Interviewer: The target is a carrier domain-containing protein from Gammaproteobacteria: MTQLNAILVANKIKEIISERLDLDIPISGINETAGLASEVGVDSIGFIELKFQCEEEFKIQIDEEEFVPEHFFSVHTLSSFIIEKSGALQQ

The starting binder is a nanobody: QVQLVESGGGLVQAGGSLRLSCAASGSDLSIEVVGWYRQAPGKQRELVAAIFIKIPDLYADSVKGRFTLSRDNAKNTVYLQMNSLKPEDTAVYYCNVGFREQYWGQGTQVTVSS

Co-folded model of the target and the binder:
């Protein structure tokens, strides 16, 4: 169950990055562990949009203190953070 | 102004060891996610390892068990200990910090001869 949720969250994050951040990169080109800034090319505006899209998509609020590089390093770290935060809200 | 200086590269025989250093000024590495990347000729730059603040460090599969990250906060420095080096580890190694603004060092060459 947790792995299925992780797969779905990770795939949605890749979709956001590929389709909503004005990056010319297909979903298949986004390695889950690749650095979002350093390898994928997400810039300052892109991270703000990614945060917003994740809040809307996953029905969570990402506080200023949580909008940090440790959480947003890669698809893997971001999906783990979202799952942890969403787990507190699930039945 | 953030400056990163890599050092510790060089020529080493296969099976040997090197320790790379990333020393910073203008940024406090104790609160940064610090990444080590490498780029071999004709290849794209790839992540080697990243040292985090609260979560376990990340290692590329090709280096797991051979490379180890550490911090020396008193010296504002992050180390990459590279053991059991192989010719395929030959590359320019870079350290990186930042979030929305990315900072890179100049790179240090690692050459592993067979």
């Amino acid at each position: 169950m947790t792995q299925l949720n992780a797969i779905l969250v990770a795939n949605k994050i890749k979709e956001i990055i590929s389709e909503r951040l004005d990056l010319d990169i297909p979903i298949s080109g986004i390695n889950e562990t690749a650095g979002l800034a350093s390898e994928v090319g997400v810039d300052s505006i892109g991270f703000i949009e990614l945060k917003f899209q994740c809040e809307e998509e996953f029905k969570i609020q990402i506080d200023e203190e949580e909008f940090v590089p440790e959480h947003f390093f890669s698809v893997h770290t971001l999906s783990s953070f979202i799952i942890e935060k969403s787990g507190a809200l699930q039945q | 102004q953030v400056q990163l200086v890599e050092s510790g590269g060089g020529l080493v025989q296969a099976g040997g060891s090197l320790r790379l250093s990333c020393a910073a000024s203008g940024s406090d590495l104790s609160i940064e996610v610090v990444g080590w990347y490498r780029q071999a000729p004709g290849k794209q730059r790839e992540l080697v390892a990243a040292i985090f603040i609260k979560i376990p460090d990340l290692y590329a599969d090709s280096v797991k068990g051979r490379f180890t990250l550490s911090r020396d906060n008193a010296k504002n420095t992050v180390y990459l200990q590279m053991n059991s080096l192989k010719p395929e580890d030959t590359a320019v190694y870079y350290c990186n910090v930042g979030f929305r603004e990315q900072y890179w060092g100049q790179g240090t060459q690692v050459t592993v001869s067979s």

How does it sit?

Designer: All structures and rankings here come from computation, and none reflects measured binding. Numbering runs sequentially along each chain, without an antibody scheme.

The binder's CDR3 loop sets Phe99 against target Phe47, Phe67, Val68, Pro69 and Phe72, with Arg100 alongside. In CDR2, Phe52 lies against target Glu70, Phe73 and Thr77, while the backbone of residues 53 to 55 hydrogen-bonds to Glu70. CDR1's Val33 meets target Pro69, Glu70 and Phe73, and framework Tyr37 hydrogen-bonds to target Ser38.

Interviewer: What happens with asparagine in place of the binder's Phe99?

Designer: The variant ranks far lower, with no reliable docking. Phenylalanine covers a largely hydrophobic patch, which a small polar amide probably cannot fill.

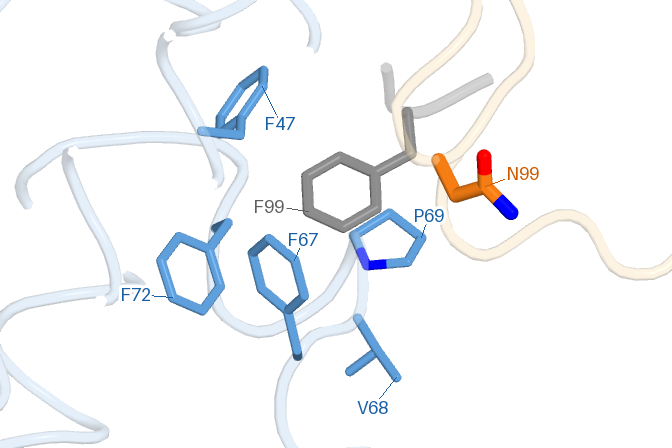
Asparagine (orange) in place of Phe99 (gray), overlaid on the earlier pose, with target residues including Phe47, Phe67 and Phe72 in blue. Each close-up shows one of several predicted models, with close polar atoms joined by dashes; the discussion ignores those that don't recur across predictions.

Interviewer: And methionine in place of Phe99?

Designer: That ranks higher and becomes the running best. Methionine touches the same target residues, while binder Arg100 trades target Phe47 for Phe67. A flexible hydrophobic chain may settle into this patch more easily than a ring.

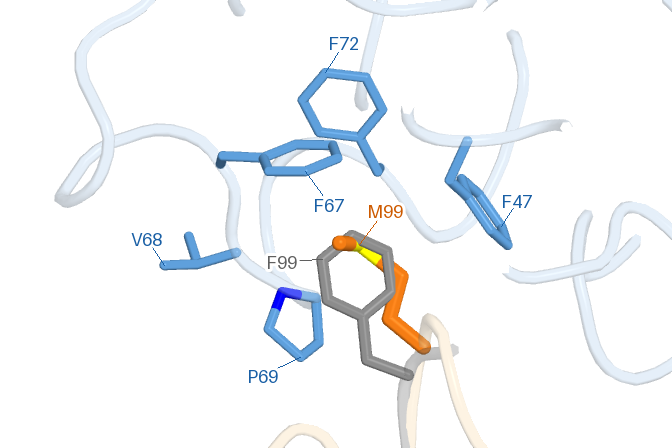
Methionine in place of Phe99, beside target Phe47, Phe67, Val68, Pro69 and Phe72.

Interviewer: Valine in place of Met99?

Designer: It ranks much lower and cannot be placed with confidence. Valine is hydrophobic but short and branched, so it probably lacks methionine's reach across the patch.

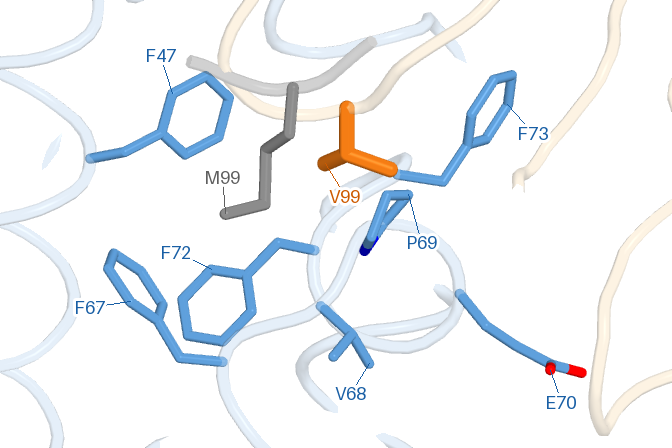
Valine in place of Met99, overlaid near target Phe47, Phe67 and Phe72.

Interviewer: What about tyrosine in place of Phe52, isoleucine in place of Leu58 and lysine in place of Arg100?

Designer: Together they rank far lower, leaving the pose uncertain. In the running best, Phe52 meets target Glu70, Phe73 and Thr77, Leu58 grazes target Thr33 and Phe73, and Arg100 rests on target Ser44 and Phe67. This variant cannot separate the edits' effects.

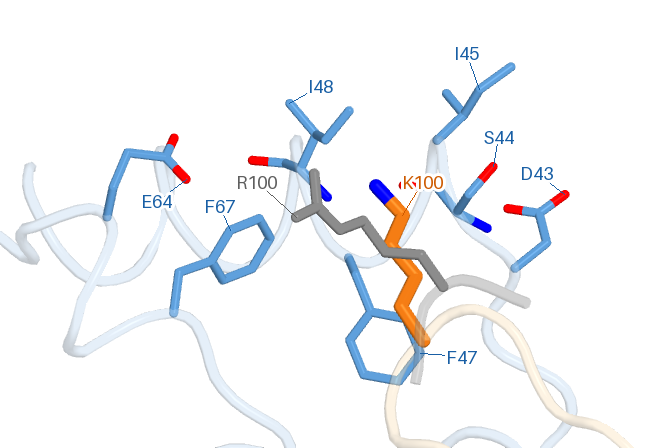
Lysine in place of Arg100, overlaid near target Ser44, Phe47, Glu64 and Phe67.

Interviewer: Leucine in place of Arg100?

Designer: The ranking is much lower, and no dependable complex emerges. Branched leucine may fit against target Ser44 and Phe67 less well than arginine, which is longer and ends in a flat group.

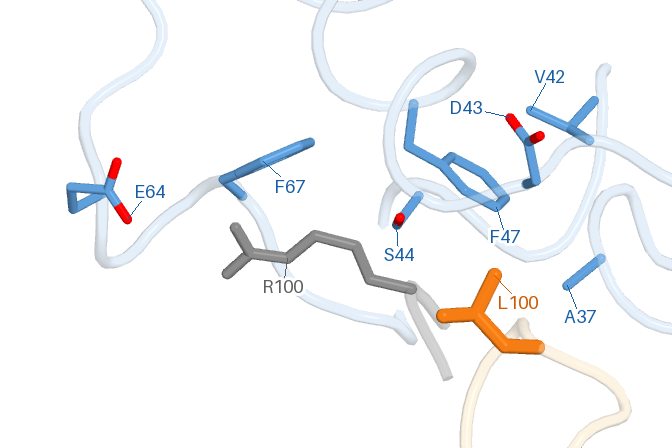
Leucine in place of Arg100, overlaid near target Ser44, Phe47 and Phe67.

Interviewer: Aspartate in place of Asn96, in CDR3?

Designer: This ranks far lower, without a settled pose. Asn96 only brushes target Ser38, so the contacts don't explain the drop. The added negative charge may be unwelcome near an acidic target.

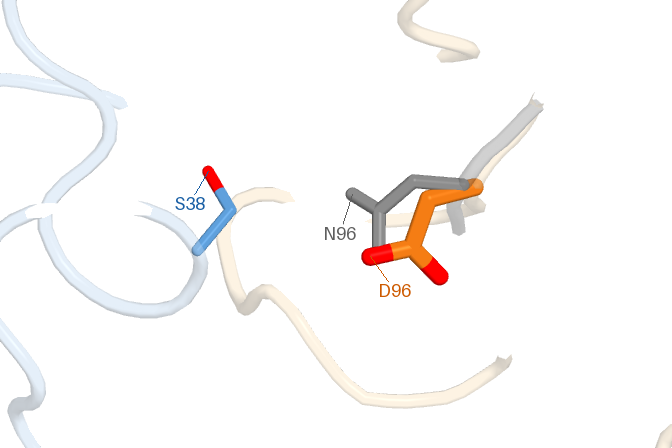
Aspartate in place of Asn96, overlaid near target Ser38.

Interviewer: How about threonine in place of Ile53, glycine in place of Ile55 and phenylalanine in place of Met99?

Designer: The combination ranks far lower, and its docking is uncertain. It undoes the methionine edit and replaces isoleucines whose backbones bond to target Glu70. Glycine also removes side-chain packing there and could loosen the loop, but no single edit can be blamed.

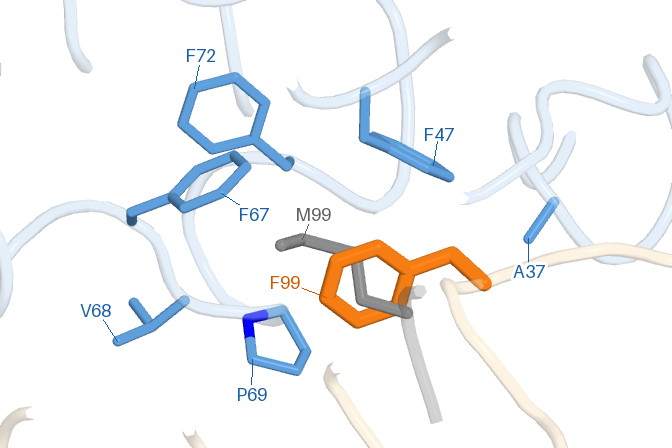
Phenylalanine in place of Met99, beside target Phe47, Phe67 and Phe72.

Interviewer: Proline in place of Phe52?

Designer: It ranks much lower, with no trustworthy placement. The ring lying against target Glu70, Phe73 and Thr77 is gone, and proline may also distort the start of the loop.

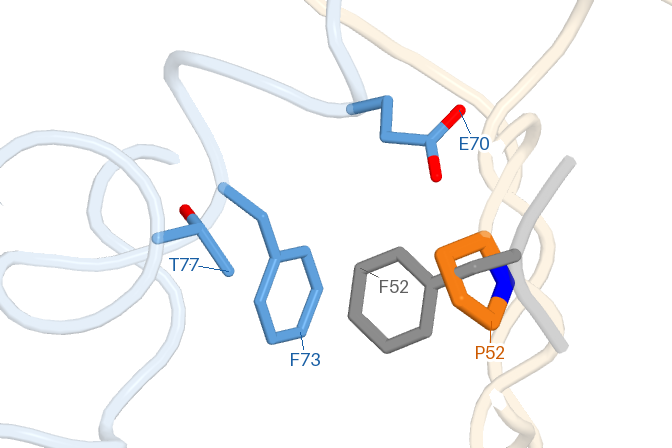
Proline in place of Phe52, overlaid near target Glu70, Phe73 and Thr77.

Interviewer: Lysine in place of Ala50, in CDR2?

Designer: That variant ranks far lower and finds no convincing fit. Alanine lightly touches target Phe73, and a long, charged chain is probably hard to accommodate beside that ring.

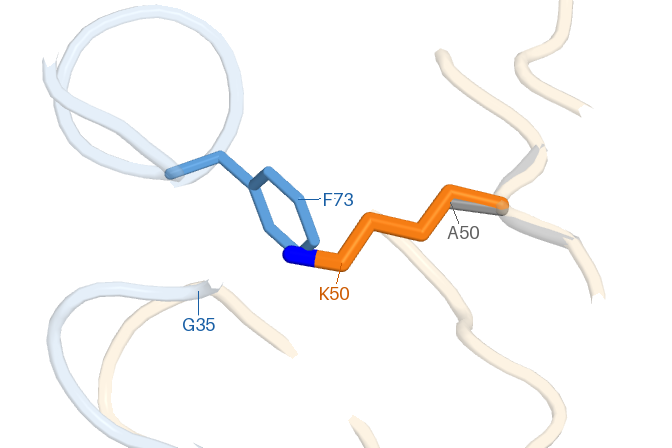
Lysine in place of Ala50, overlaid near target Gly35 and Phe73.

Interviewer: Serine in place of Ile55?

Designer: Serine ranks much lower, with the pose unresolved. Isoleucine both packs against target Glu70 and bonds to it through the backbone. Serine retains the backbone groups, which suggests that the nonpolar bulk matters.

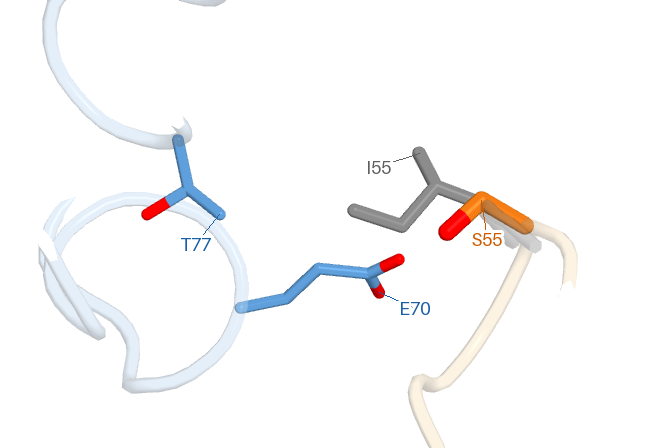
Serine in place of Ile55, overlaid near target Glu70 and Thr77.

Interviewer: Proline in place of Ile53?

Designer: This edit ranks far lower and yields no reliable arrangement. Ile53 bonds to target Glu70 through its backbone, and proline has no amide hydrogen to donate. That loss, or the ring's stiffness, may be costly in this particular sequence.

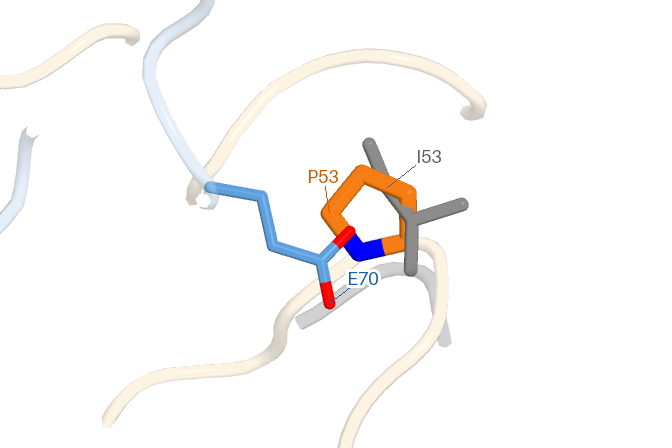
Proline in place of Ile53, overlaid near target Glu70.

Interviewer: What about lysine in place of Arg100, by itself?

Designer: It ranks far lower, with no clear docking, so this edit could suffice to explain the earlier combination containing it. Lysine keeps the positive charge, which implies that arginine offers target Ser44 and Phe67 something more, perhaps its flat end.

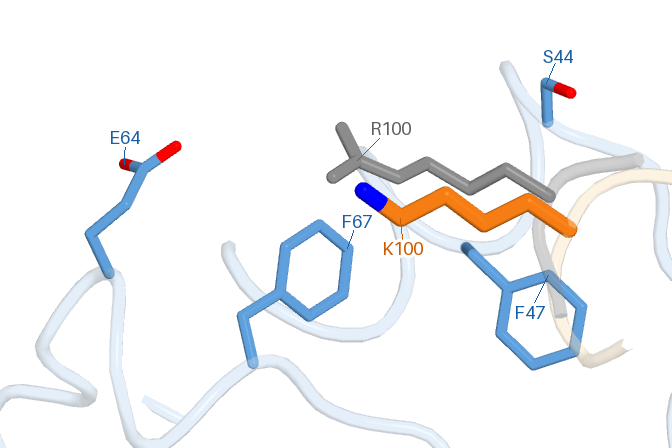
Lysine in place of Arg100, beside target Ser44, Phe47, Glu64 and Phe67.

Interviewer: Phenylalanine in place of Arg100?

Designer: This ranks higher, and joins Met99 in the running best. The ring keeps the contacts with target Ser44 and Phe67 and adds Phe47. Elsewhere, binder Ile53 now packs against target Glu70, and binder Leu58 against target Thr33. A flat, uncharged side chain seems to suit the target's aromatic patch.

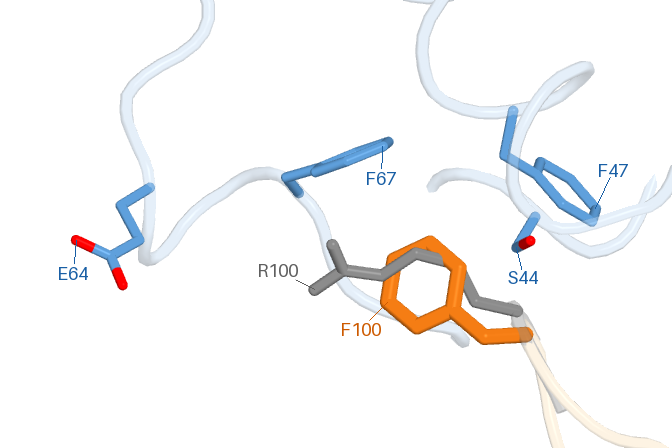
Phenylalanine in place of Arg100, beside target Ser44, Phe47, Glu64 and Phe67.

Interviewer: Tyrosine in place of Phe52, proline in place of Ile53 and methionine in place of Ile55?

Designer: The set ranks higher, and all three edits carry forward. Tyr52 keeps the old ring's contacts. Pro53 loses the backbone bond to target Glu70 but still rests against it. Met55 retains both bond and packing there, and also reaches target Thr77.

Proline alone ranks far lower in the earlier background, so its effect apparently depends on context, whether the new neighbours or Phe100. None of the three can take individual credit.

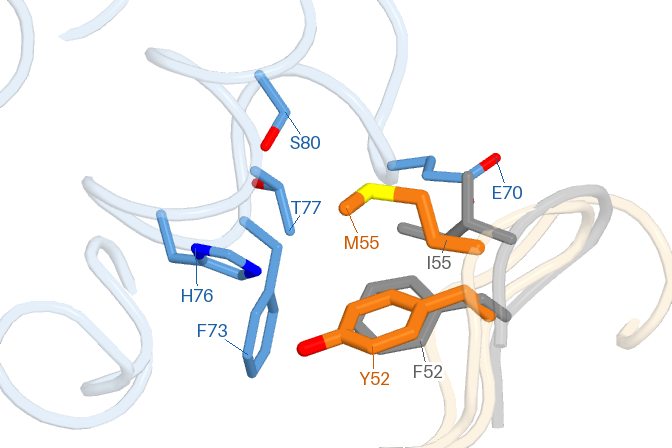
Tyrosine in place of Phe52 and methionine in place of Ile55, beside target Glu70, Phe73 and Thr77.

Interviewer: Tryptophan in place of Phe100?

Designer: The variant ranks far lower. Tryptophan still meets target Ser44, Phe47 and Phe67 and even adds Ile48, so the contacts don't account for the result. The larger ring may fit awkwardly.

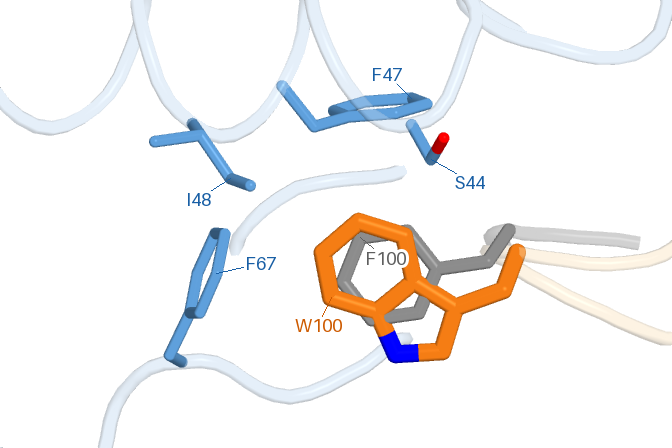
Tryptophan in place of Phe100, beside target Ser44, Phe47, Ile48 and Phe67.

Interviewer: Phenylalanine in place of Gln102, in CDR3?

Designer: It ranks much lower and has no dependable pose. Glutamine lies against target Ala37 and Ser38, a small, partly polar surface that may not accept a bulky ring.

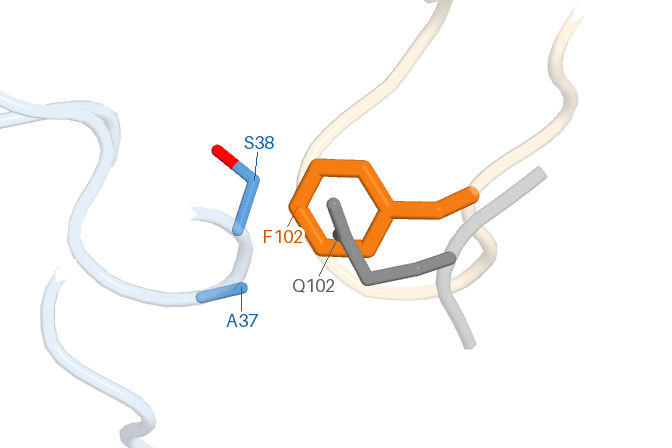
Phenylalanine in place of Gln102, beside target Ala37 and Ser38.

Interviewer: Which design is best overall?

Designer: The one with Tyr52, Pro53, Met55, Met99 and Phe100, which ranks far higher than the start and has a confidently predicted interface: QVQLVESGGGLVQAGGSLRLSCAASGSDLSIEVVGWYRQAPGKQRELVAAIYPKMPDLYADSVKGRFTLSRDNAKNTVYLQMNSLKPEDTAVYYCNVGMFEQYWGQGTQVTVSS

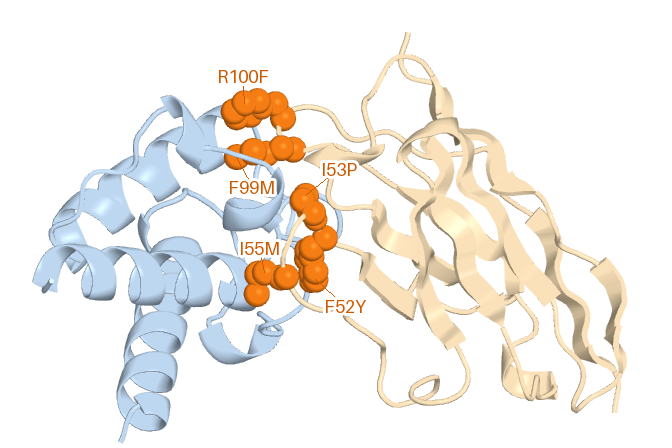
The final complex, with the target pale blue, the binder pale orange and side chains that differ from the start as orange spheres.

Interviewer: What does this target want from a binder?

Designer: The predictions favor well-fitted hydrophobic cover around target Phe47 and Phe67: flexible methionine at binder position 99 and a phenyl ring at 100. Around target Glu70, Phe73 and Thr77, they favor an aromatic at binder position 52, a sizeable nonpolar chain at 55, and backbone hydrogen bonds from 54 and 55 to Glu70. Binder Val33 and Tyr37 also contact the target in the best design, though no variant tests them.

On the binder, the predictions disfavor asparagine or valine at 99; leucine, lysine or tryptophan at 100; lysine at 50; proline at 52; serine at 55; aspartate at 96; and phenylalanine at 102. Proline at 53 is favored only in the variant that also carries Tyr52, Met55 and Phe100.